Stepwise replacements in a nanobody against a DUF1934 protein

Target, a DUF1934 domain-containing protein from a Clostridiaceae bacterium: MKKENVSNTMNKSQQVIIHIISEQWVTGQVLEPMKFMTTGLLTHDEKNDEWTVSYDESEATGMTGTKTSLRLTKDGHVHFIRTGSVQMDVLFESGNHFLSQMETPFGLLDISILTNEVKGNLSEQGGELSLGYSLNVPQQEKISTKLNLTVAPKT

Starting nanobody, numbered sequentially along the chain: QVQLVESGGGLVQAGGSLRLSCTASGRTPGISRMAWFRQAPGKERDRVSAIIISSGSTWYHDSVKGRFTISRDNAKNTVYLQMNSLKPEDTAVYYCAALAFSYLSILGIITYWGQGTQVTVSS

In silico complex, binder last:
Amino acid sequence: MKKENVSNTMNKSQQVIIHIISEQWVTGQVLEPMKFMTTGLLTHDEKNDEWTVSYDESEATGMTGTKTSLRLTKDGHVHFIRTGSVQMDVLFESGNHFLSQMETPFGLLDISILTNEVKGNLSEQGGELSLGYSLNVPQQEKISTKLNLTVAPKT
Amino acid sequence: QVQLVESGGGLVQAGGSLRLSCTASGRTPGISRMAWFRQAPGKERDRVSAIIISSGSTWYHDSVKGRFTISRDNAKNTVYLQMNSLKPEDTAVYYCAALAFSYLSILGIITYWGQGTQVTVSS
């Protein structure tokens, strides 16, 4: 039996258009930048004055059946959650290593994420998020990513 | 992103040999590992063999160890499965898989699958 969740009654959501630009490099090779656009929700947690951008992944991103959310915390970090066909729970905090395990058809994969940069500015009018990080897995060269999200109201 | 195309399947008598190929195209520098899986009718898809692209380190399911050999040609973005001393129980659709990092999504660690190639071993 669940009591009414106060955070649910205090949250306000609006539809947004999300533009994502991603740049990646693997040792010695810069990949061509990629852009995609999706629609999603921008949610304001009024109690904590924190903003969350969420959207469904697609065949274009290779994760159909996954929902992705990014919560910009008061401290300027990004809490990254995936649910559905792909599951992740990651905190992006500048200068921090995050260690996790991911289930794959190849077995359990240890991953290490070093966050280089987190910037964000979100309001009722949308805004921007920037993430710079490096991903390490065993016996794989480091993969570095610079990611920029632009969030705008759909109206 | 990454597309995988298998070839080399077919019908062979028990004791015979086949060589499967899987060629990757697209954003292949992000491929970390490749594997062969197989699925017989009414059964779950099982991992047969795998290879780590950077090191060449290999893995084999016990049921194929000593009979099957996985190998790679990184210049062609291709992995092979040499299947020797084939048995009727090796009959299945064989799938190539690749674990890769996607640039189109945040922390994109994605498994790509080929369409499969039929291997039939007659007694």

All structures and outcomes below are computed predictions, and none has been measured in the laboratory.

Step 1. I52T replaces a CDR2 isoleucine that rests against target Gln139. The change is predicted to be neutral, and the starting design remains the running best. Thr52 keeps the contact, suggesting that this polar neighbour does not need a fully hydrophobic partner.

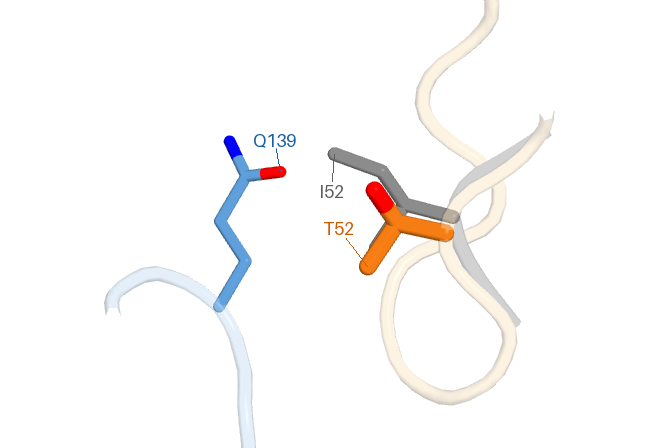
I52T beside target Gln139, with the old side chain gray, the new one orange and target residues blue. Only one of the repeated predictions is pictured each time, with dashes for its possible hydrogen bonds; the discussion ignores those that don't recur across predictions.

Step 2. L107D alters a CDR3 leucine nestled among target Phe80, Met88, Val90, Phe92, Ile113 and Tyr133, its backbone hydrogen-bonded to target Arg82 and Tyr133. Predicted affinity falls, and Leu107 stays. Asp107 touches only target Met88 and Met102 and loses the backbone bonds, probably because a carboxylate is costly to bury in a hydrophobic pocket.

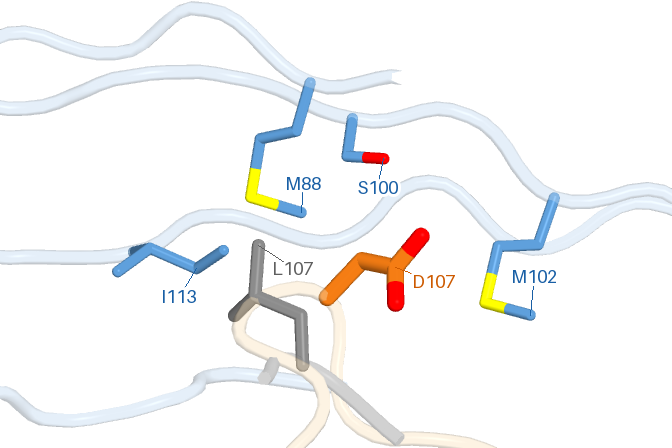
L107D with target Met88, Ser100, Met102 and Ile113, the old binder overlaid on the new pose.

Step 3. Y103G, I106Y and L107I change CDR3 together. Tyr103 lies against target Gln24 and Met34, while Ile106 adjoins Leu107 and meets target Leu70, Phe80, Phe92, Tyr133 and Leu147. The set is predicted to be harmful and is dropped. Gly103 keeps only a backbone bond to target Ser22, Tyr106 loses target Leu70 and Phe92, and Ile107 reaches just target Met88 and Val90. Poorer pocket filling is a plausible cause, though the replacements cannot be judged separately.

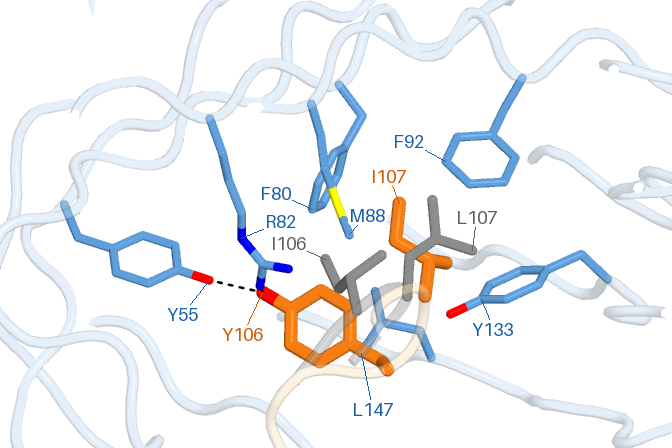
I106Y and L107I among target Phe80, Arg82, Met88, Phe92, Tyr133 and Leu147.

Step 4. P29A, F101Y and Y103Q replace Tyr103, a CDR1 proline touching target Gln29, and a CDR3 phenylalanine contacting target Leu135, Val137, Gln140 and Ile143. Predicted binding is stronger, and this design becomes the running best. Ala29 makes no lasting contact, Tyr101 keeps the ring's neighbours and hydrogen-bonds to the backbone of target Glu141, and Gln103 bonds to the backbone of target Ser22 and Glu32. Adding polar bonds while preserving packing may underlie the joint gain.

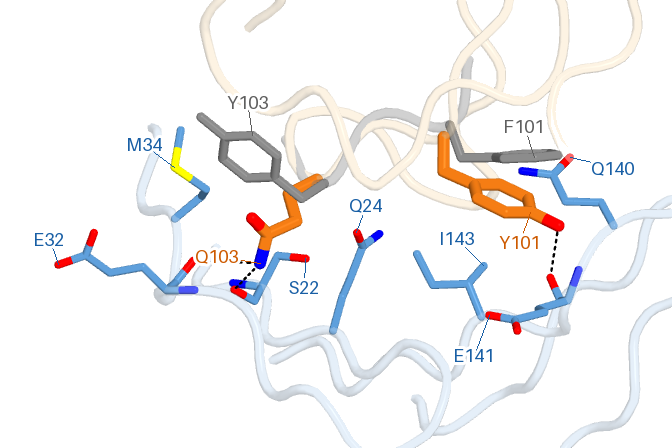
F101Y and Y103Q with target Ser22, Gln24, Glu32, Met34, Gln140, Glu141 and Ile143.

Step 5. R33K and S54R affect CDR1 and CDR2. Arg33 leans on target Phe106 and bonds to the backbone of target Pro138; Ser54 bonds to that of target Gln139. The pair is predicted to be deleterious and is discarded. Arg54 keeps its bond and reaches target Gln140 and Glu141, but Lys33 loses the Pro138 bond, perhaps for lack of arginine's reach.

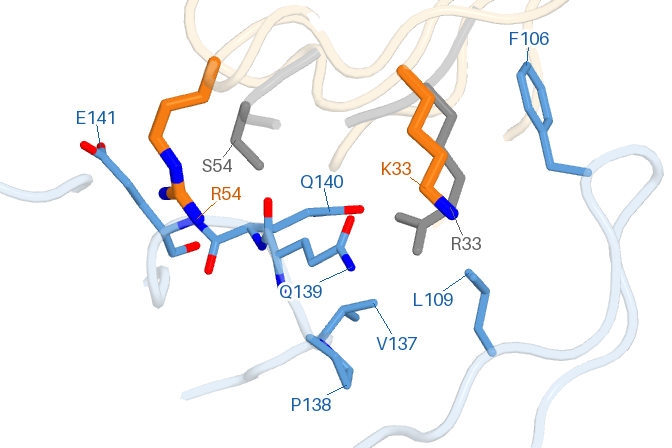
R33K and S54R near target Phe106, Pro138, Gln139, Gln140 and Glu141.

Step 6. R27L replaces a CDR1 arginine lying against target Leu31 and Met34. It is predicted to be harmless but brings no gain, so Arg27 stays. Leu27 has no persistent target contact, which implies that the arginine's packing contributes little.

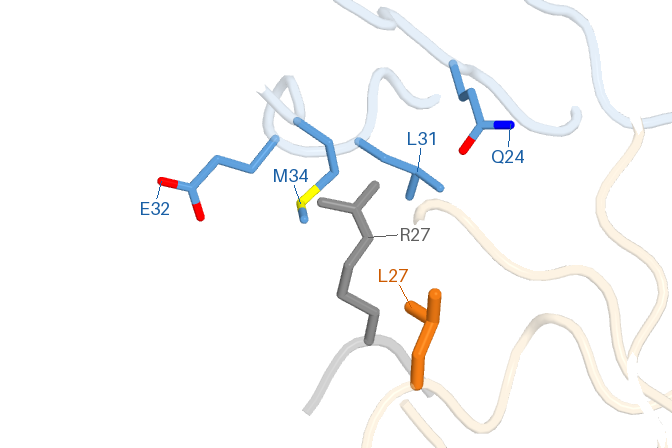
R27L near target Gln24, Leu31, Glu32 and Met34.

Step 7. G30P replaces a CDR1 glycine that only grazes target Gln140. Predicted affinity is essentially unchanged, and the running best stands. Pro30 meets target Val26, a contact apparently too modest to matter.

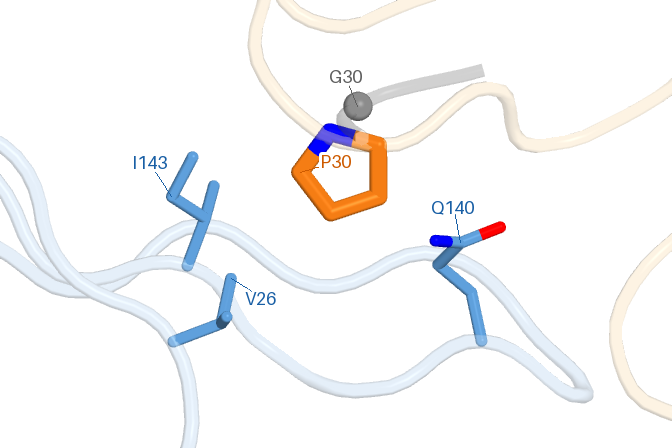
G30P with target Val26, Gln140 and Ile143.

Step 8. G30L replaces the same glycine near target Gln140. This is predicted to be beneficial and is carried forward. Leu30 settles against target Leu31, while binder Gln103 gains a hydrogen bond to target Gln24. Leucine probably covers hydrophobic surface that glycine and the compact proline cannot reach.

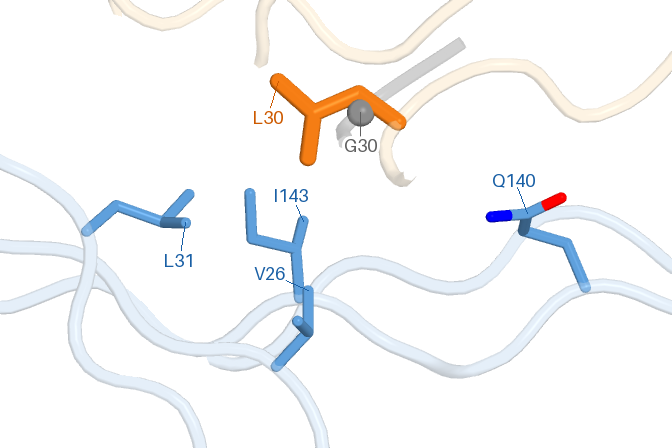
G30L with target Val26, Leu31, Gln140 and Ile143.

Step 9. R27K and L107E replace Arg27, now salt-bridged to target Glu32, and the pocket-filling Leu107. Predicted affinity falls sharply, and neither is kept. Lys27 loses the bridge, and Glu107 retains only target Met88. As with aspartate, placing a charge in the hydrophobic pocket is the likely main cost.

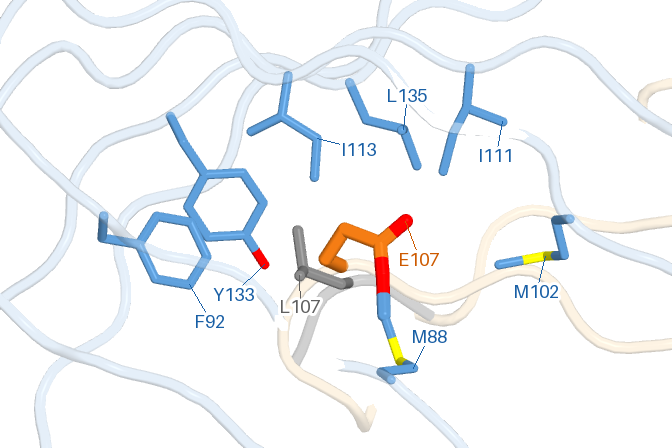
L107E among target Met88, Phe92, Met102, Ile111, Ile113, Tyr133 and Leu135.

Step 10. Y101S and L107V shrink Leu107 and Tyr101, which now bonds to the backbone of target Leu135, Val137 and Glu141 and also contacts target Gln140, Lys142 and Ile143. The pair is predicted to be damaging and is set aside. Val107 preserves most pocket contacts, whereas Ser101 merely brushes target Leu135 and Ile143, so the missing tyrosine may account for more of the loss.

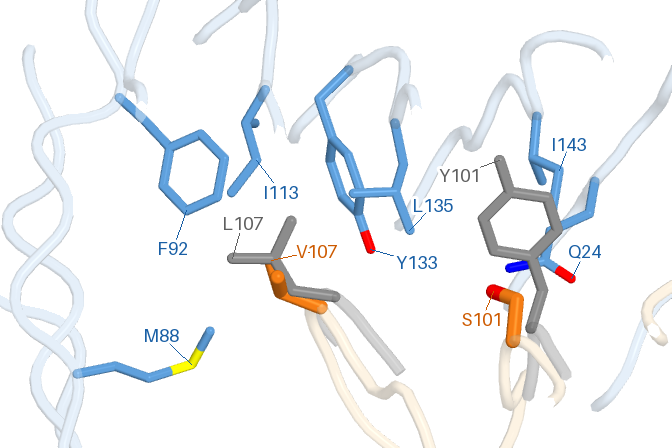
L107V and Y101S with target Met88, Phe92, Ile113, Tyr133, Leu135 and Ile143.

Step 11. Q103T and I110K alter CDR3. Gln103 bonds to target Gln24 and the backbone of target Glu32 and touches target Leu31 and Met34; Ile110 skims target Thr61 and Gly62. The pair is predicted to be advantageous, and both enter the running best. Thr103 bonds through its backbone to target Gln24 and keeps target Leu31, while Lys110 hardly engages the target. These sparser contacts do not explain the gain.

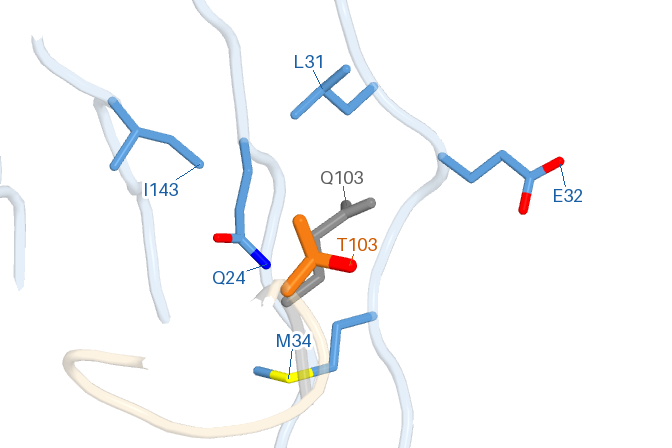
Q103T with target Gln24, Leu31, Glu32, Met34 and Ile143.

Step 12. R27L is tried again, this time with Arg27 salt-bridged to target Glu32. The replacement is predicted to be tolerated, without advantage, and is not adopted. Leu27 again stays clear of the target, so the bridge seems dispensable, perhaps because water competes for both charges.

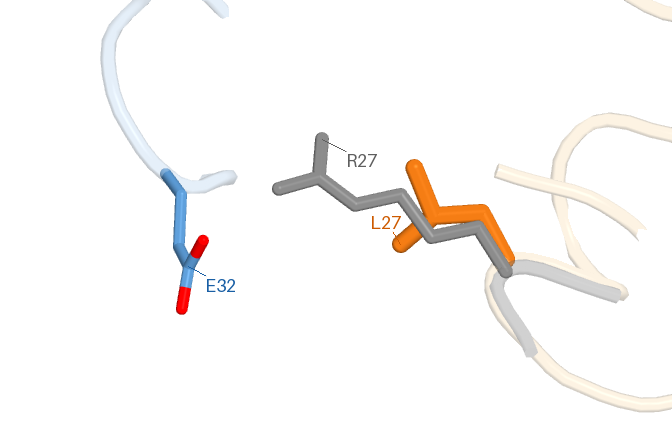
R27L near target Glu32.

Step 13. S32F and Y101M replace a CDR1 serine touching target Gln140 and the tyrosine bonded to the target's backbone. Predicted binding is weaker, so both are rejected. Phe32 takes over the tyrosine's contacts with target Leu135, Val137 and Ile143, and Met101 reaches target Tyr133. Neither restores the hydrogen bonds, suggesting that hydrophobic cover alone is an incomplete substitute.

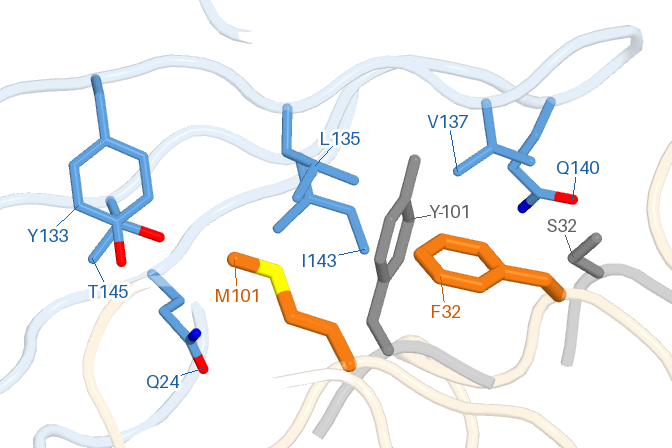
Y101M and S32F with target Tyr133, Leu135, Val137, Gln140 and Ile143.

Step 14. I31L, S57L and Y101R change Ile31, which sits at the margin of target Gln140, Ser57, which makes no regular contact, and Tyr101, which lies along target Leu135 to Ile143. The combination is predicted to be harmful and is not retained. Leu31 gains a backbone bond to target Gln140, and Leu57 remains uninvolved. Arg101 still bonds to the backbone of target Leu135 and Glu141 but no longer packs against Leu135; a flexible, charged chain may suit this partly hydrophobic site less than a ring.

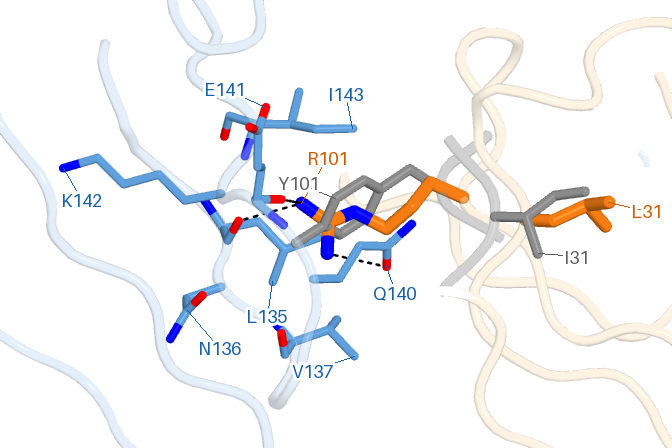
Y101R and I31L with target Leu135, Val137, Gln140, Glu141, Lys142 and Ile143.

Step 15. R33P, Y101F and K110G replace Arg33 and Tyr101, both bonded to the target's backbone, and Lys110, which skirts target Gly62. The set is predicted to be strongly deleterious, leaving the running best unchanged. Pro33 still meets target Phe106, Phe101 keeps most ring contacts, and Gly110 stays marginal. The lost bonds at 33 and 101 probably contribute, and proline may also strain CDR1.

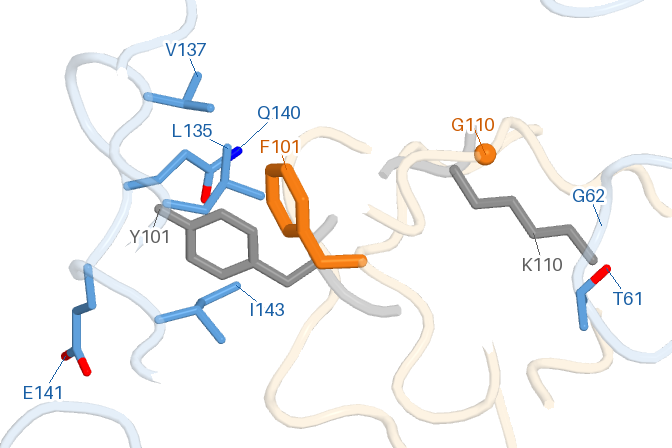
Y101F and K110G with target Thr61, Gly62, Leu135, Val137, Glu141 and Ile143.

Step 16. S54R, Y101F and I109Y replace Ser54, bonded to target Gln139, the anchoring Tyr101, and Ile109, which sits among target Met102, Leu109, Leu135 and Val137. Predicted affinity drops steeply, and the set is discarded. Arg54 forms a salt bridge with target Glu141, but Phe101 lacks the hydroxyl bonds, and Tyr109 keeps only Met102 while turning toward target Glu103 and Thr104. The new bridge apparently cannot offset these losses.

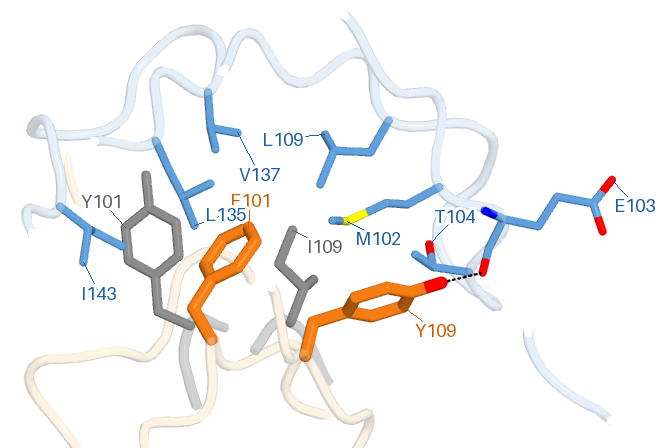
Y101F and I109Y with target Met102, Glu103, Thr104, Leu109, Leu135 and Val137.

Step 17. Y101F and L107W remove the hydroxyl that bonds to the target's backbone and enlarge the leucine in the target's Phe80 and Phe92 pocket. Predicted binding is much weaker, and neither replacement is kept. Phe101 packs without hydrogen bonds. Trp107 leaves target Phe80, Phe92 and Tyr133 for target Phe98, Ser100, Met102 and Ile111, suggesting that it is too bulky for the leucine's place.

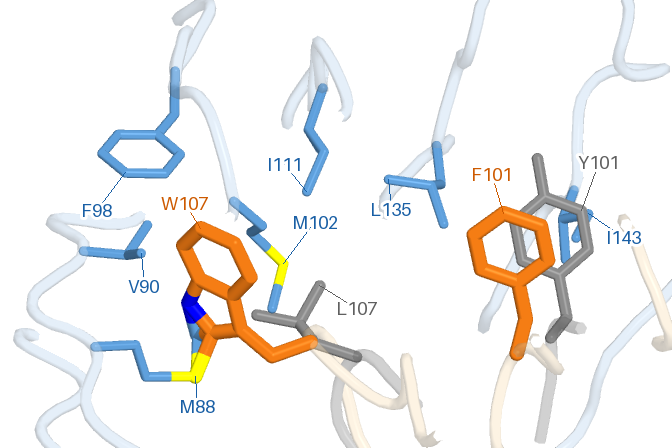
L107W and Y101F with target Met88, Val90, Phe98, Met102, Ile111, Leu135 and Ile143.

Step 18. L30M and G108Y replace Leu30, which contacts target Leu31 and Gln140, and a CDR3 glycine in faint contact with target Leu135. The pair is predicted to be severely damaging and is dropped. Met30 keeps target Leu31 and adds target Gln24 and Ile143, Tyr108 meets target Met63 and Val86, and binder Tyr101 loses its bonds to target Leu135 and Val137. A ring in place of glycine may distort CDR3, although neither change is tested alone.

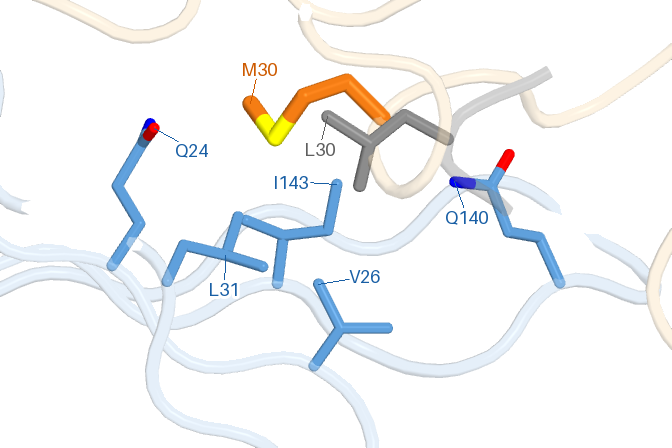
L30M with target Gln24, Val26, Leu31, Gln140 and Ile143.

The best design overall is that of step 11, carrying P29A, G30L, F101Y, Y103T and I110K. Its interface is modelled with confidence, and its predicted binding is far stronger than that of the start.

Final nanobody: QVQLVESGGGLVQAGGSLRLSCTASGRTALISRMAWFRQAPGKERDRVSAIIISSGSTWYHDSVKGRFTISRDNAKNTVYLQMNSLKPEDTAVYYCAALAYSTLSILGIKTYWGQGTQVTVSS

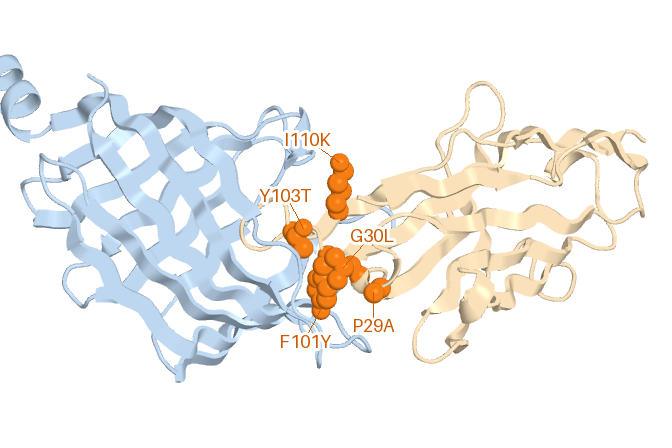
The final complex, with the target pale blue, the binder pale orange and side chains differing from the start as orange spheres.

The predictions favor a CDR3 that fills the target's hydrophobic surface with medium-sized aliphatic side chains: Leu107 among target Phe80, Met88, Val90, Phe92 and Tyr133, flanked by binder Ile106 and Ile109. They favor tyrosine at binder position 101, combining ring packing with bonds to the target's backbone, though it is never tested in isolation. Leucine at 30 helps on its own, and threonine at 103 with lysine at 110 helps as a pair. Target Pro105 and Phe106 remain held by binder Arg33, Phe37, Arg47, Leu99 and Trp113, of which only Arg33 is varied. Binder positions 27 and 52 appear more forgiving. The predictions disfavor charge at 107 and, on the evidence of combined replacements, aromatic bulk at 106 to 109 and the loss of Arg33 or Tyr101.